The target is an FeS cluster biogenesis domain-containing protein from Bacillaceae: MEMRISEKAVELYKKEMDLVAGDALRLYVRVGGCGSGGFSVGVTKDEPSKKSFIKSKSGIRFFVEEEDFWYLNGMVIDFDEDLNYVTFDNPNLRDVENPNSN

Its binding site spans helices, strands and loops, and is met by this starting nanobody, numbered sequentially rather than by an antibody scheme: ELQLVESGGGLVQAGGSLTVSCAASGRTFRILYMAWSRQAPGKERELVAGITSGGLIVYADTVKGRFTISRDNAKNTLYLQMNSLKPEDTAMYYCAAIGLLDSETYELSRYWGQGTQVTVSG

This is the structural model for those sequences.
């Protein structure tokens, strides 16, 4: 399981969700986002299971449950300064979720 | 090793209906995601519909309201019910799956079927 989260993205989540050191934040698959019928990443406070993948950064435990590994494996979570917004990019999904996407 | 075999394609008149299916067989892994994609002649492959193990469903805009994806976990079979078919739906329809091979190493694998042809006349 490979997942990357930029420092700036973590700082945005800390502020937007009032996180403190040791808090856990679940990344999960949800329906919605750009266009109709597409998948996107949801984010919520929760506690990881024994089977979760956990990545700690800047005192926050970001985690993914097994049901979401197919979407989150290889995800790059970054901050776009022009949009002032967290971005999600996963090269691994282009062949299955949207084969015509680049 | 998981194998995907599509069936149920054929020739159908515009406005008609057709169900294609995809049977998954072989060594059982936890299938996390299954999808239908299609490729028409001279076009790039596109996602038609997808379904997660948790029951989340997505559709391409071009098929929403006309197509229904479903999954029978007992038979390891994925279905696509296609209603109100149009000539533009003519394509090779491919089944795809992503399986979890090992939860401790987070090993994933991707599978594609060989496709089933759907041709819509009229």
């Amino acid at each position: 399981m490979e997942m990357r989260i930029s420092e700036k993205a973590v700082e945005l989540y800390k502020k937007e969700m009032d996180l403190v050191a040791g808090d856990a934040l679940r990344l999960y698959v949800r329906v919605g986002g750009c266009g109709s019928g597409g998948f996107s990443v949801g984010v919520t406070k929760d506690e990881p299971s024994k089977k979760s993948f956990i990545k700690s950064k800047s005192g926050i435990r970001f985690f993914v449950e097994e049901e979401d590994f197919w979407y989150l494996n290889g995800m790059v979570i970054d901050f776009d300064e022009d949009l002032n917004y967290v971005t999600f990019d996963n090269p691994n999904l282009r062949d299955v979720e949207n084969p015509n996407s680049n | 090793e998981l194998q995907l075999v599509e069936s149920g394609g054929g020739l159908v008149q515009a406005g008609g209906s057709l169900t294609v299916s995809c049977a998954a067989s072989g060594r059982t892994f936890r299938i996390l995601y299954m999808a239908w994609s299609r490729q028409a002649p001279g076009k790039e492959r596109e996602l038609v519909a997808g379904i997660t193990s948790g029951g989340l469903i997505v559709y391409a805009d071009t098929v929403k309201g006309r197509f229904t994806i479903s999954r029978d976990n007992a038979k390891n079979t994925l279905y696509l019910q296609m209603n109100s078919l149009k000539p533009e739906d003519t394509a090779m329809y491919y089944c795809a799956a992503i399986g979890l091979l090992d939860s401790e190493t987070y090993e994933l694998s991707r599978y594609w079927g060989q496709g089933t042809q759907v041709t819509v006349s009229g």

The target's helices present aromatic F69 and W70 beside acidic E66 and E67, while its strands add hydrophobic V29, V31, F39 and F53. All structures and binding effects here are computed, not measured. Each mutant is compared with its parent, the best design so far.

What follows from R to H at position 110, where the CDR3 arginine rests against target N92 and hydrogen-bonds to its backbone? Predicted binding is greatly reduced. No reliable complex emerges, but histidine may be too short to maintain those contacts.

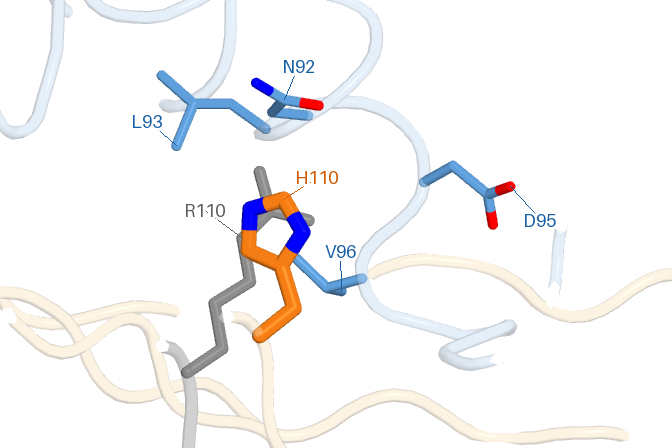
R to H at position 110 near target N92, D95 and V96, with the old side chain gray, the new one orange and target residues blue. Each close-up shows one of several predicted models, with close polar atoms joined by dashes; a bond that most other predictions lack is treated as absent in the text.

How does T to L at position 52 fare, given that this CDR2 threonine lies against target F39 and W70? The mutant is a much poorer predicted binder. Its placement is uncertain, and although leucine suits aromatic neighbors chemically, there may be too little room for it.

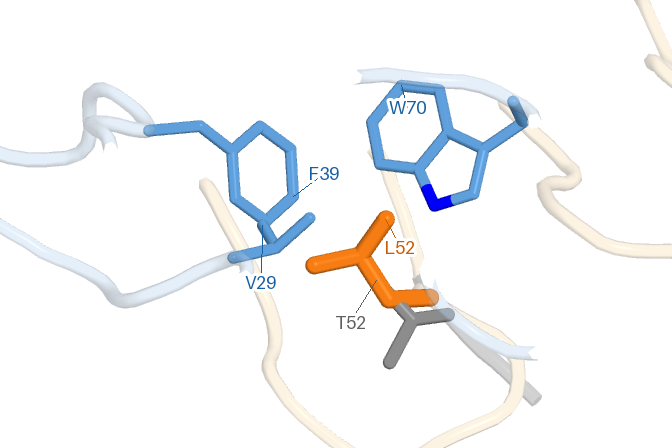
T to L at position 52, overlaid on the parent's pose, with target V29, F39 and W70.

Nearby, binder L56 touches target V29 and V31, so what does L to P at position 56 do? A far weaker binder is expected. There is no dependable structure, but proline probably gives up hydrophobic contact and may distort CDR2.

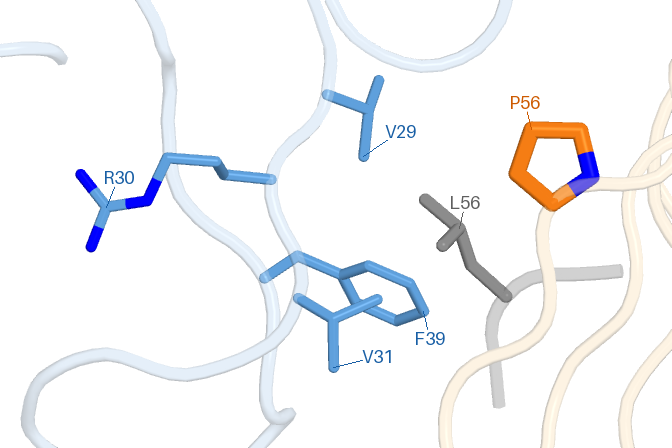
L to P at position 56 beside target V29, V31 and F39.

What about Y to N at position 33, whose CDR1 ring meets target F39, W70 and V96? Predicted binding falls sharply, leaving no clear binding mode. A small polar amide presumably cannot cover the hydrophobic surface that the ring spans.

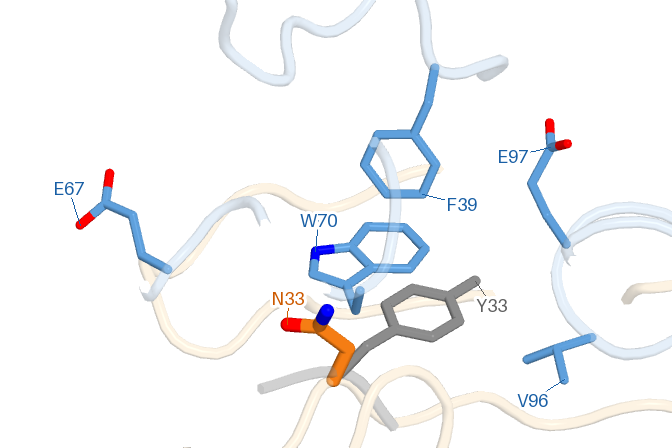
Y to N at position 33, overlaid on the parent's pose, near target F39, W70 and V96.

Binder R30 forms a salt bridge with target E66, and binder Y106 lies against target M1, F53 and F69. What comes of pairing R to S at position 30 with Y to L at position 106? The mutant is expected to be a much weaker binder, and it cannot be placed reliably. Serine cannot keep the salt bridge and leucine offers less surface, so either replacement could be responsible.

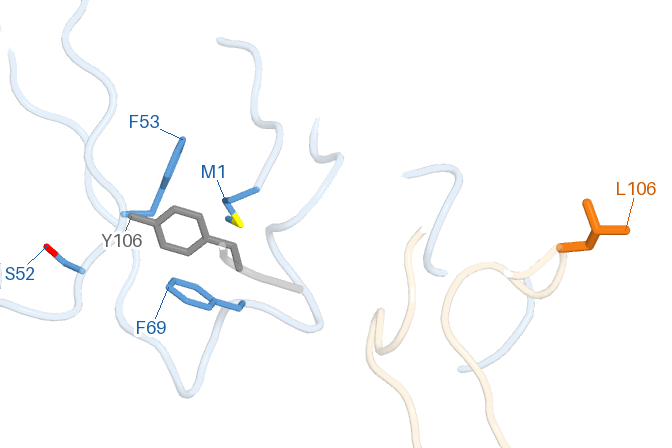
Y to L at position 106, overlaid on the parent's pose, near target M1, F53 and F69.

In CDR3, L100 touches target E66 and F69. How does L to R at position 100 turn out? Predicted binding is greatly reduced, and the new contacts are unknown. A nearby glutamate does not guarantee a useful salt bridge, and leucine's compact nonpolar shape may matter more.

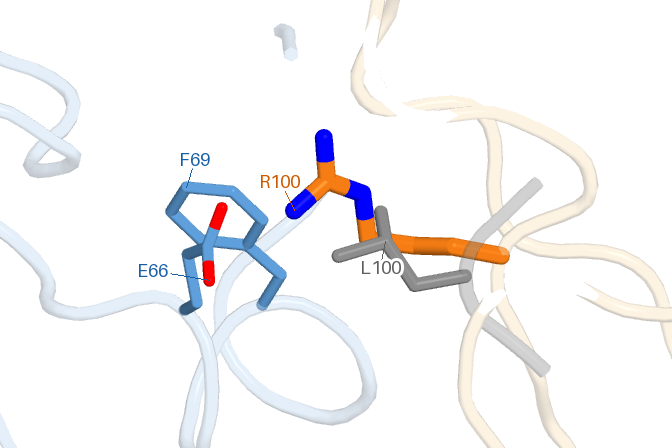
L to R at position 100, overlaid on the parent's pose, with target E66 and F69.

Binder L32 and Y33 both touch target W70, with Y33 also reaching F39 and V96. What happens with L to K at position 32 plus Y to F at position 33? This is a far poorer predicted binder, with no settled orientation. The cost could come from a charge beside W70, the missing hydroxyl, or both.

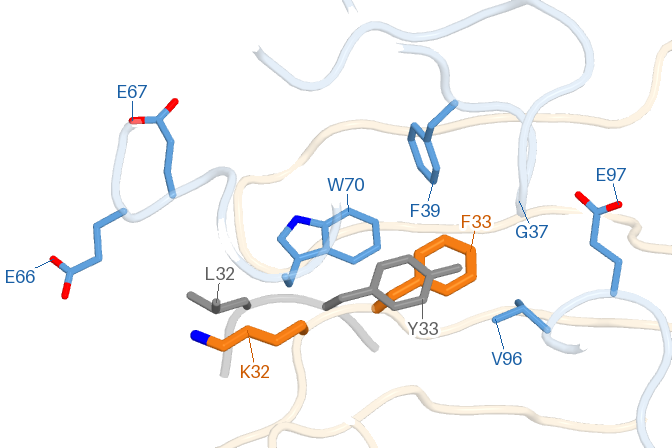
L to K at position 32 and Y to F at position 33 near target F39, W70 and V96.

How does T to W at position 52 compare with the threonine against target F39 and W70? It is expected to bind far more weakly. The modelled complex is unreliable, but the bulky indole likely crowds the target's rings.

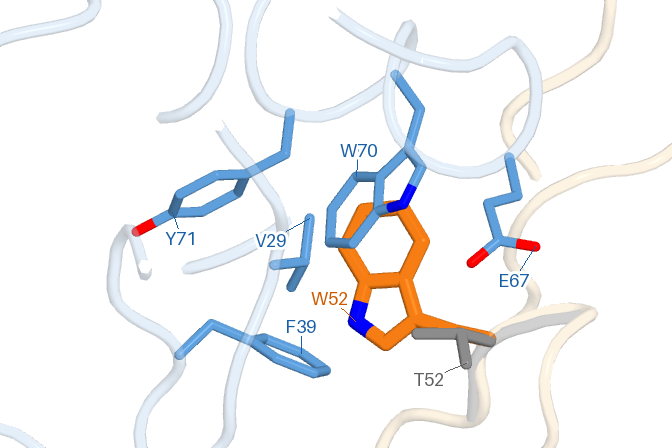
T to W at position 52, overlaid on the parent's pose, near target F39, W70 and Y71.

What does L to Q at position 100 bring to the leucine's place beside target E66 and F69? Predicted binding drops steeply, with no trustworthy geometry. Since glutamine is neutral, charge alone seems not to explain the arginine result.

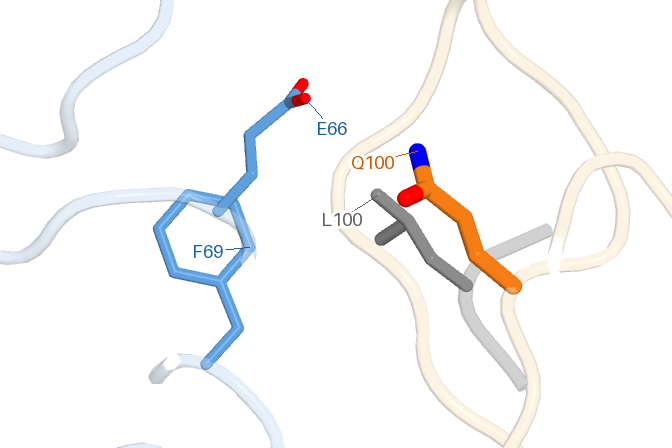
L to Q at position 100, overlaid on the parent's pose, with target E66 and F69.

At the base of CDR3, binder A96 touches target V96. What is the effect of A to W at position 96? The mutant is a much poorer predicted binder. Its contacts cannot be assigned, but tryptophan probably overfills the space.

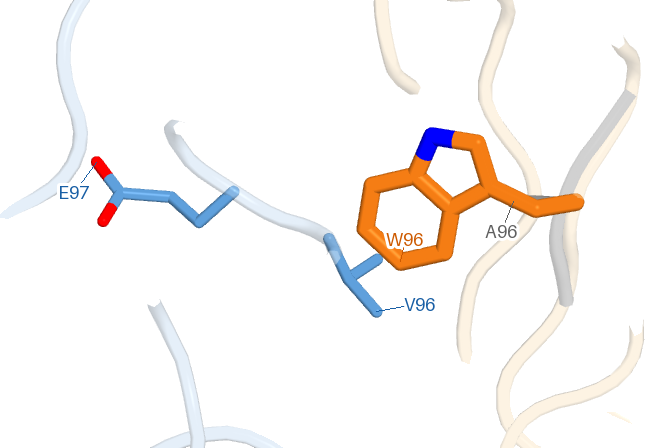
A to W at position 96, overlaid on the parent's pose, with target V96 and E97.

What about S to R at position 53, where the CDR2 serine only grazes target E67? Predicted binding is improved, and this mutant becomes the parent. The new arginine has no lasting target contact, although binder R110 gains a salt bridge with target D95. The benefit may be indirect, or reflect a general attraction to this acidic surface.

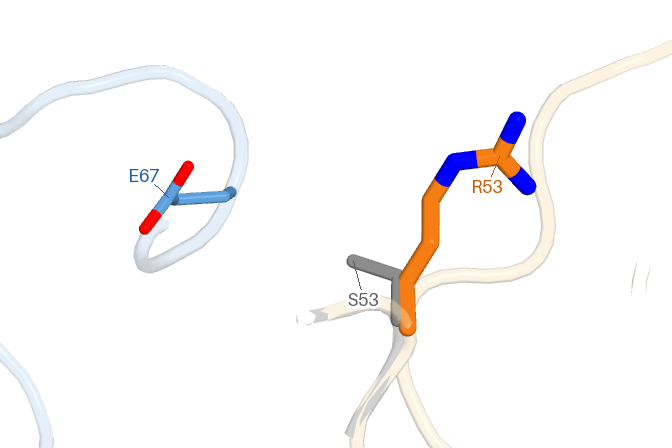
S to R at position 53 near target E67.

In this parent, how does Y to V at position 33 fare in place of the ring against target F39, W70 and V96? A much weaker binder is expected, and no convincing complex forms in the prediction. Hydrophobicity alone appears insufficient without the ring's reach.

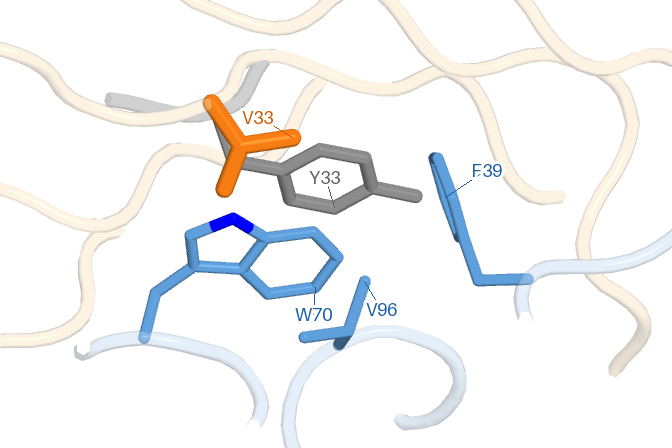
Y to V at position 33 with target F39, W70 and V96.

What does L to N at position 100 do where leucine meets target E66 and F69? Predicted binding is greatly reduced, and the arrangement is uncertain. Together with arginine and glutamine, asparagine suggests that polar side chains suit this position poorly.

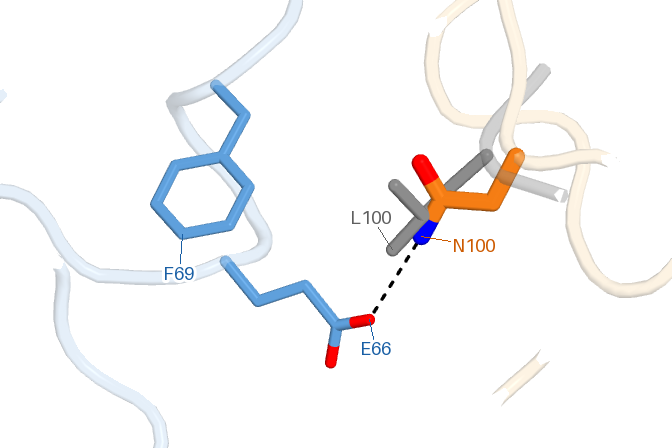
L to N at position 100 with target E66 and F69.

Binder Y106 lies against target M1, F53 and F69, and in this parent also hydrogen-bonds to the backbone of target S52. What follows from Y to K at position 106? The mutant is a better predicted binder and is carried forward. Lysine keeps the same packing partners, and its backbone hydrogen-bonds to that of M1, while the S52 bond disappears and binder L100 loses touch with F69. Its long methylene chain plausibly stands in for the ring, with the backbone bond adding support.

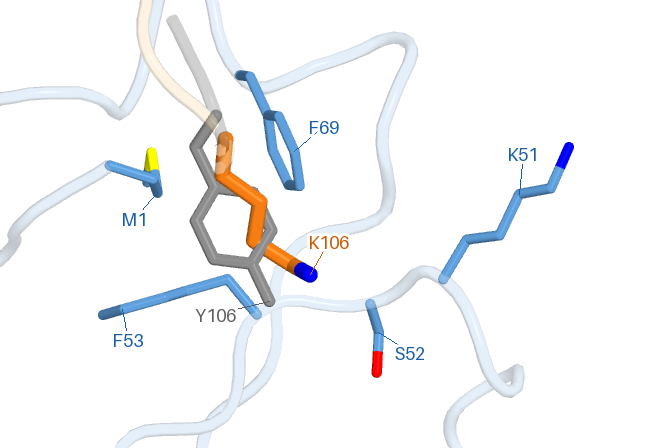
Y to K at position 106 among target M1, S52, F53 and F69.

What happens with T to I at position 28, a CDR1 residue with no persistent target contact? Predicted binding is reduced, so the parent stays. Isoleucine finds no partner either. Elsewhere, binder Y33 and L47 gain contacts with target V96, but binder S103 loses its hydrogen bond to target E66 and binder R110 no longer packs against target D95. A shift in how the nanobody sits may be responsible.

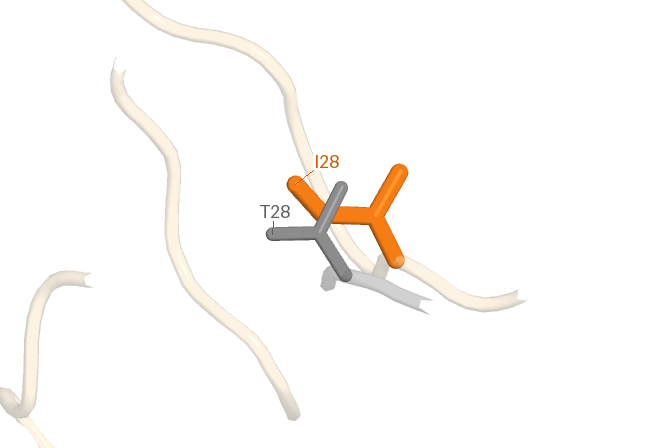
T to I at position 28, with no target residue close enough to draw.

Binder V58 touches target V31, G38 and F39, while binder R110 engages target N92, D95 and V96. How does V to W at position 58 combine with R to Y at position 110? Predicted binding is essentially unchanged, and the parent is kept. Tryptophan trades V31 for G37, hydrogen-bonding to its backbone. Tyrosine still touches N92 and V96 but loses the N92 hydrogen bond and the D95 salt bridge. Gains and losses may cancel, though neither replacement is tested alone.

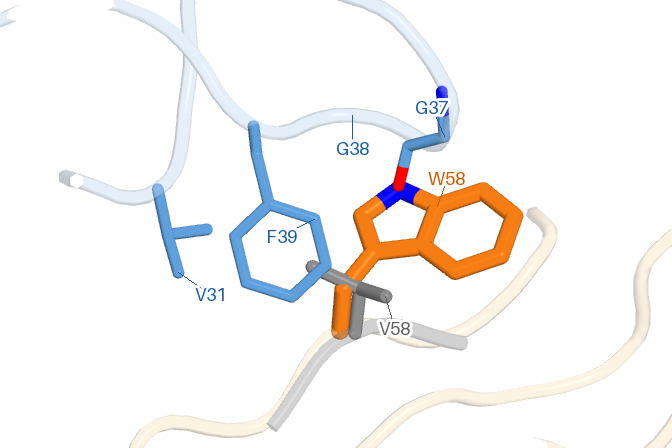
V to W at position 58 with target V31, G37, G38 and F39.

What comes of T to F at position 52, where threonine meets target F39 and W70? This is a far poorer predicted binder, without a credible bound structure. As with leucine and tryptophan, excess size is the likely cause.

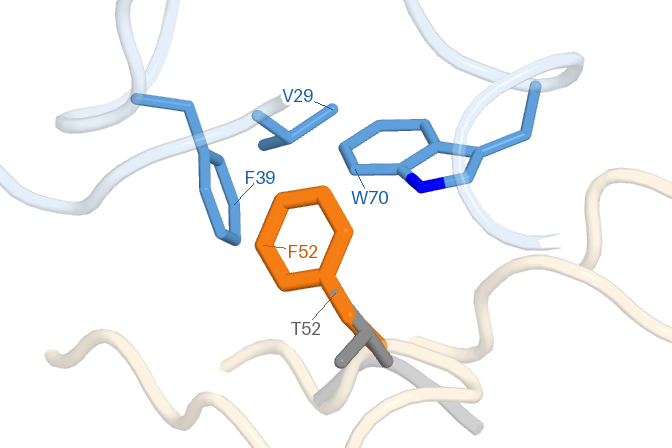
T to F at position 52, overlaid on the parent's pose, with target V29, F39 and W70.

Binder A35 has no regular target partner, and binder S103 hydrogen-bonds to target E66. What results from A to E at position 35 with S to E at position 103? The mutant is expected to be a stronger binder and becomes the parent. E103 lies against target K51 and forms a salt bridge with it, despite the like charge of E66 nearby. E35 makes no lasting target contact, and binder R110 loses its contacts with target D95. The new salt bridge is a plausible reason, but the effects of the two replacements cannot be separated.

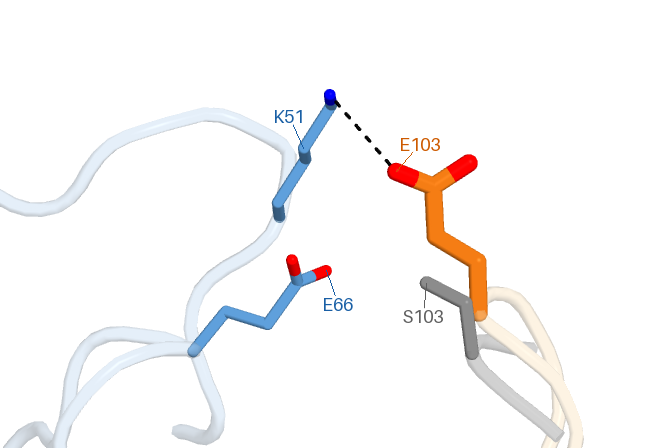
S to E at position 103 with target K51 and E66.

The best design, a far better predicted binder than the start, carries A to E at position 35, S to R at position 53, S to E at position 103 and Y to K at position 106: ELQLVESGGGLVQAGGSLTVSCAASGRTFRILYMEWSRQAPGKERELVAGITRGGLIVYADTVKGRFTISRDNAKNTLYLQMNSLKPEDTAMYYCAAIGLLDEETKELSRYWGQGTQVTVSG

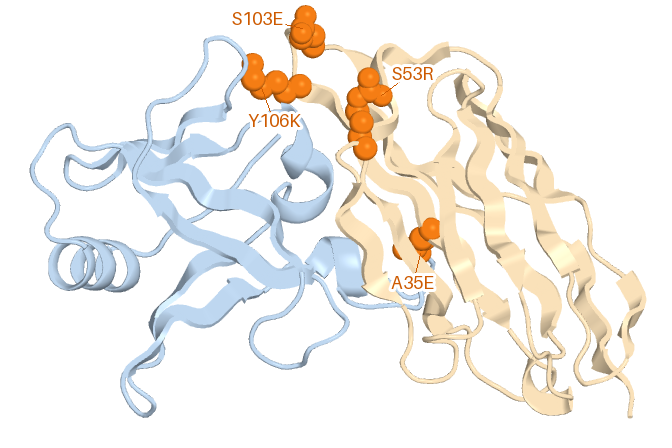
The final complex, with the target pale blue, the binder pale orange and side chains that differ from the start as orange spheres.

Against this target, the predictions favor a closely fitted core on F39 and W70, with a large ring at binder position 33 and a small threonine at 52. Binder L32 and I98 also cover target W70, L56 and V58 meet the hydrophobic strands, L100 lies against E66, and L108 reaches F69 and W70. Around that core, the favored design uses long, charged side chains: binder R30 pairs with target E66, E103 pairs with K51, K106 lies along M1, F53 and F69, and R110 bonds to the N92 backbone. Arginine is also favored at binder position 53, though no direct contact explains why. The predictions argue against added bulk at binder positions 52 and 96, small residues at 33, proline at 56, polar residues at 100, isoleucine at 28 and histidine at 110.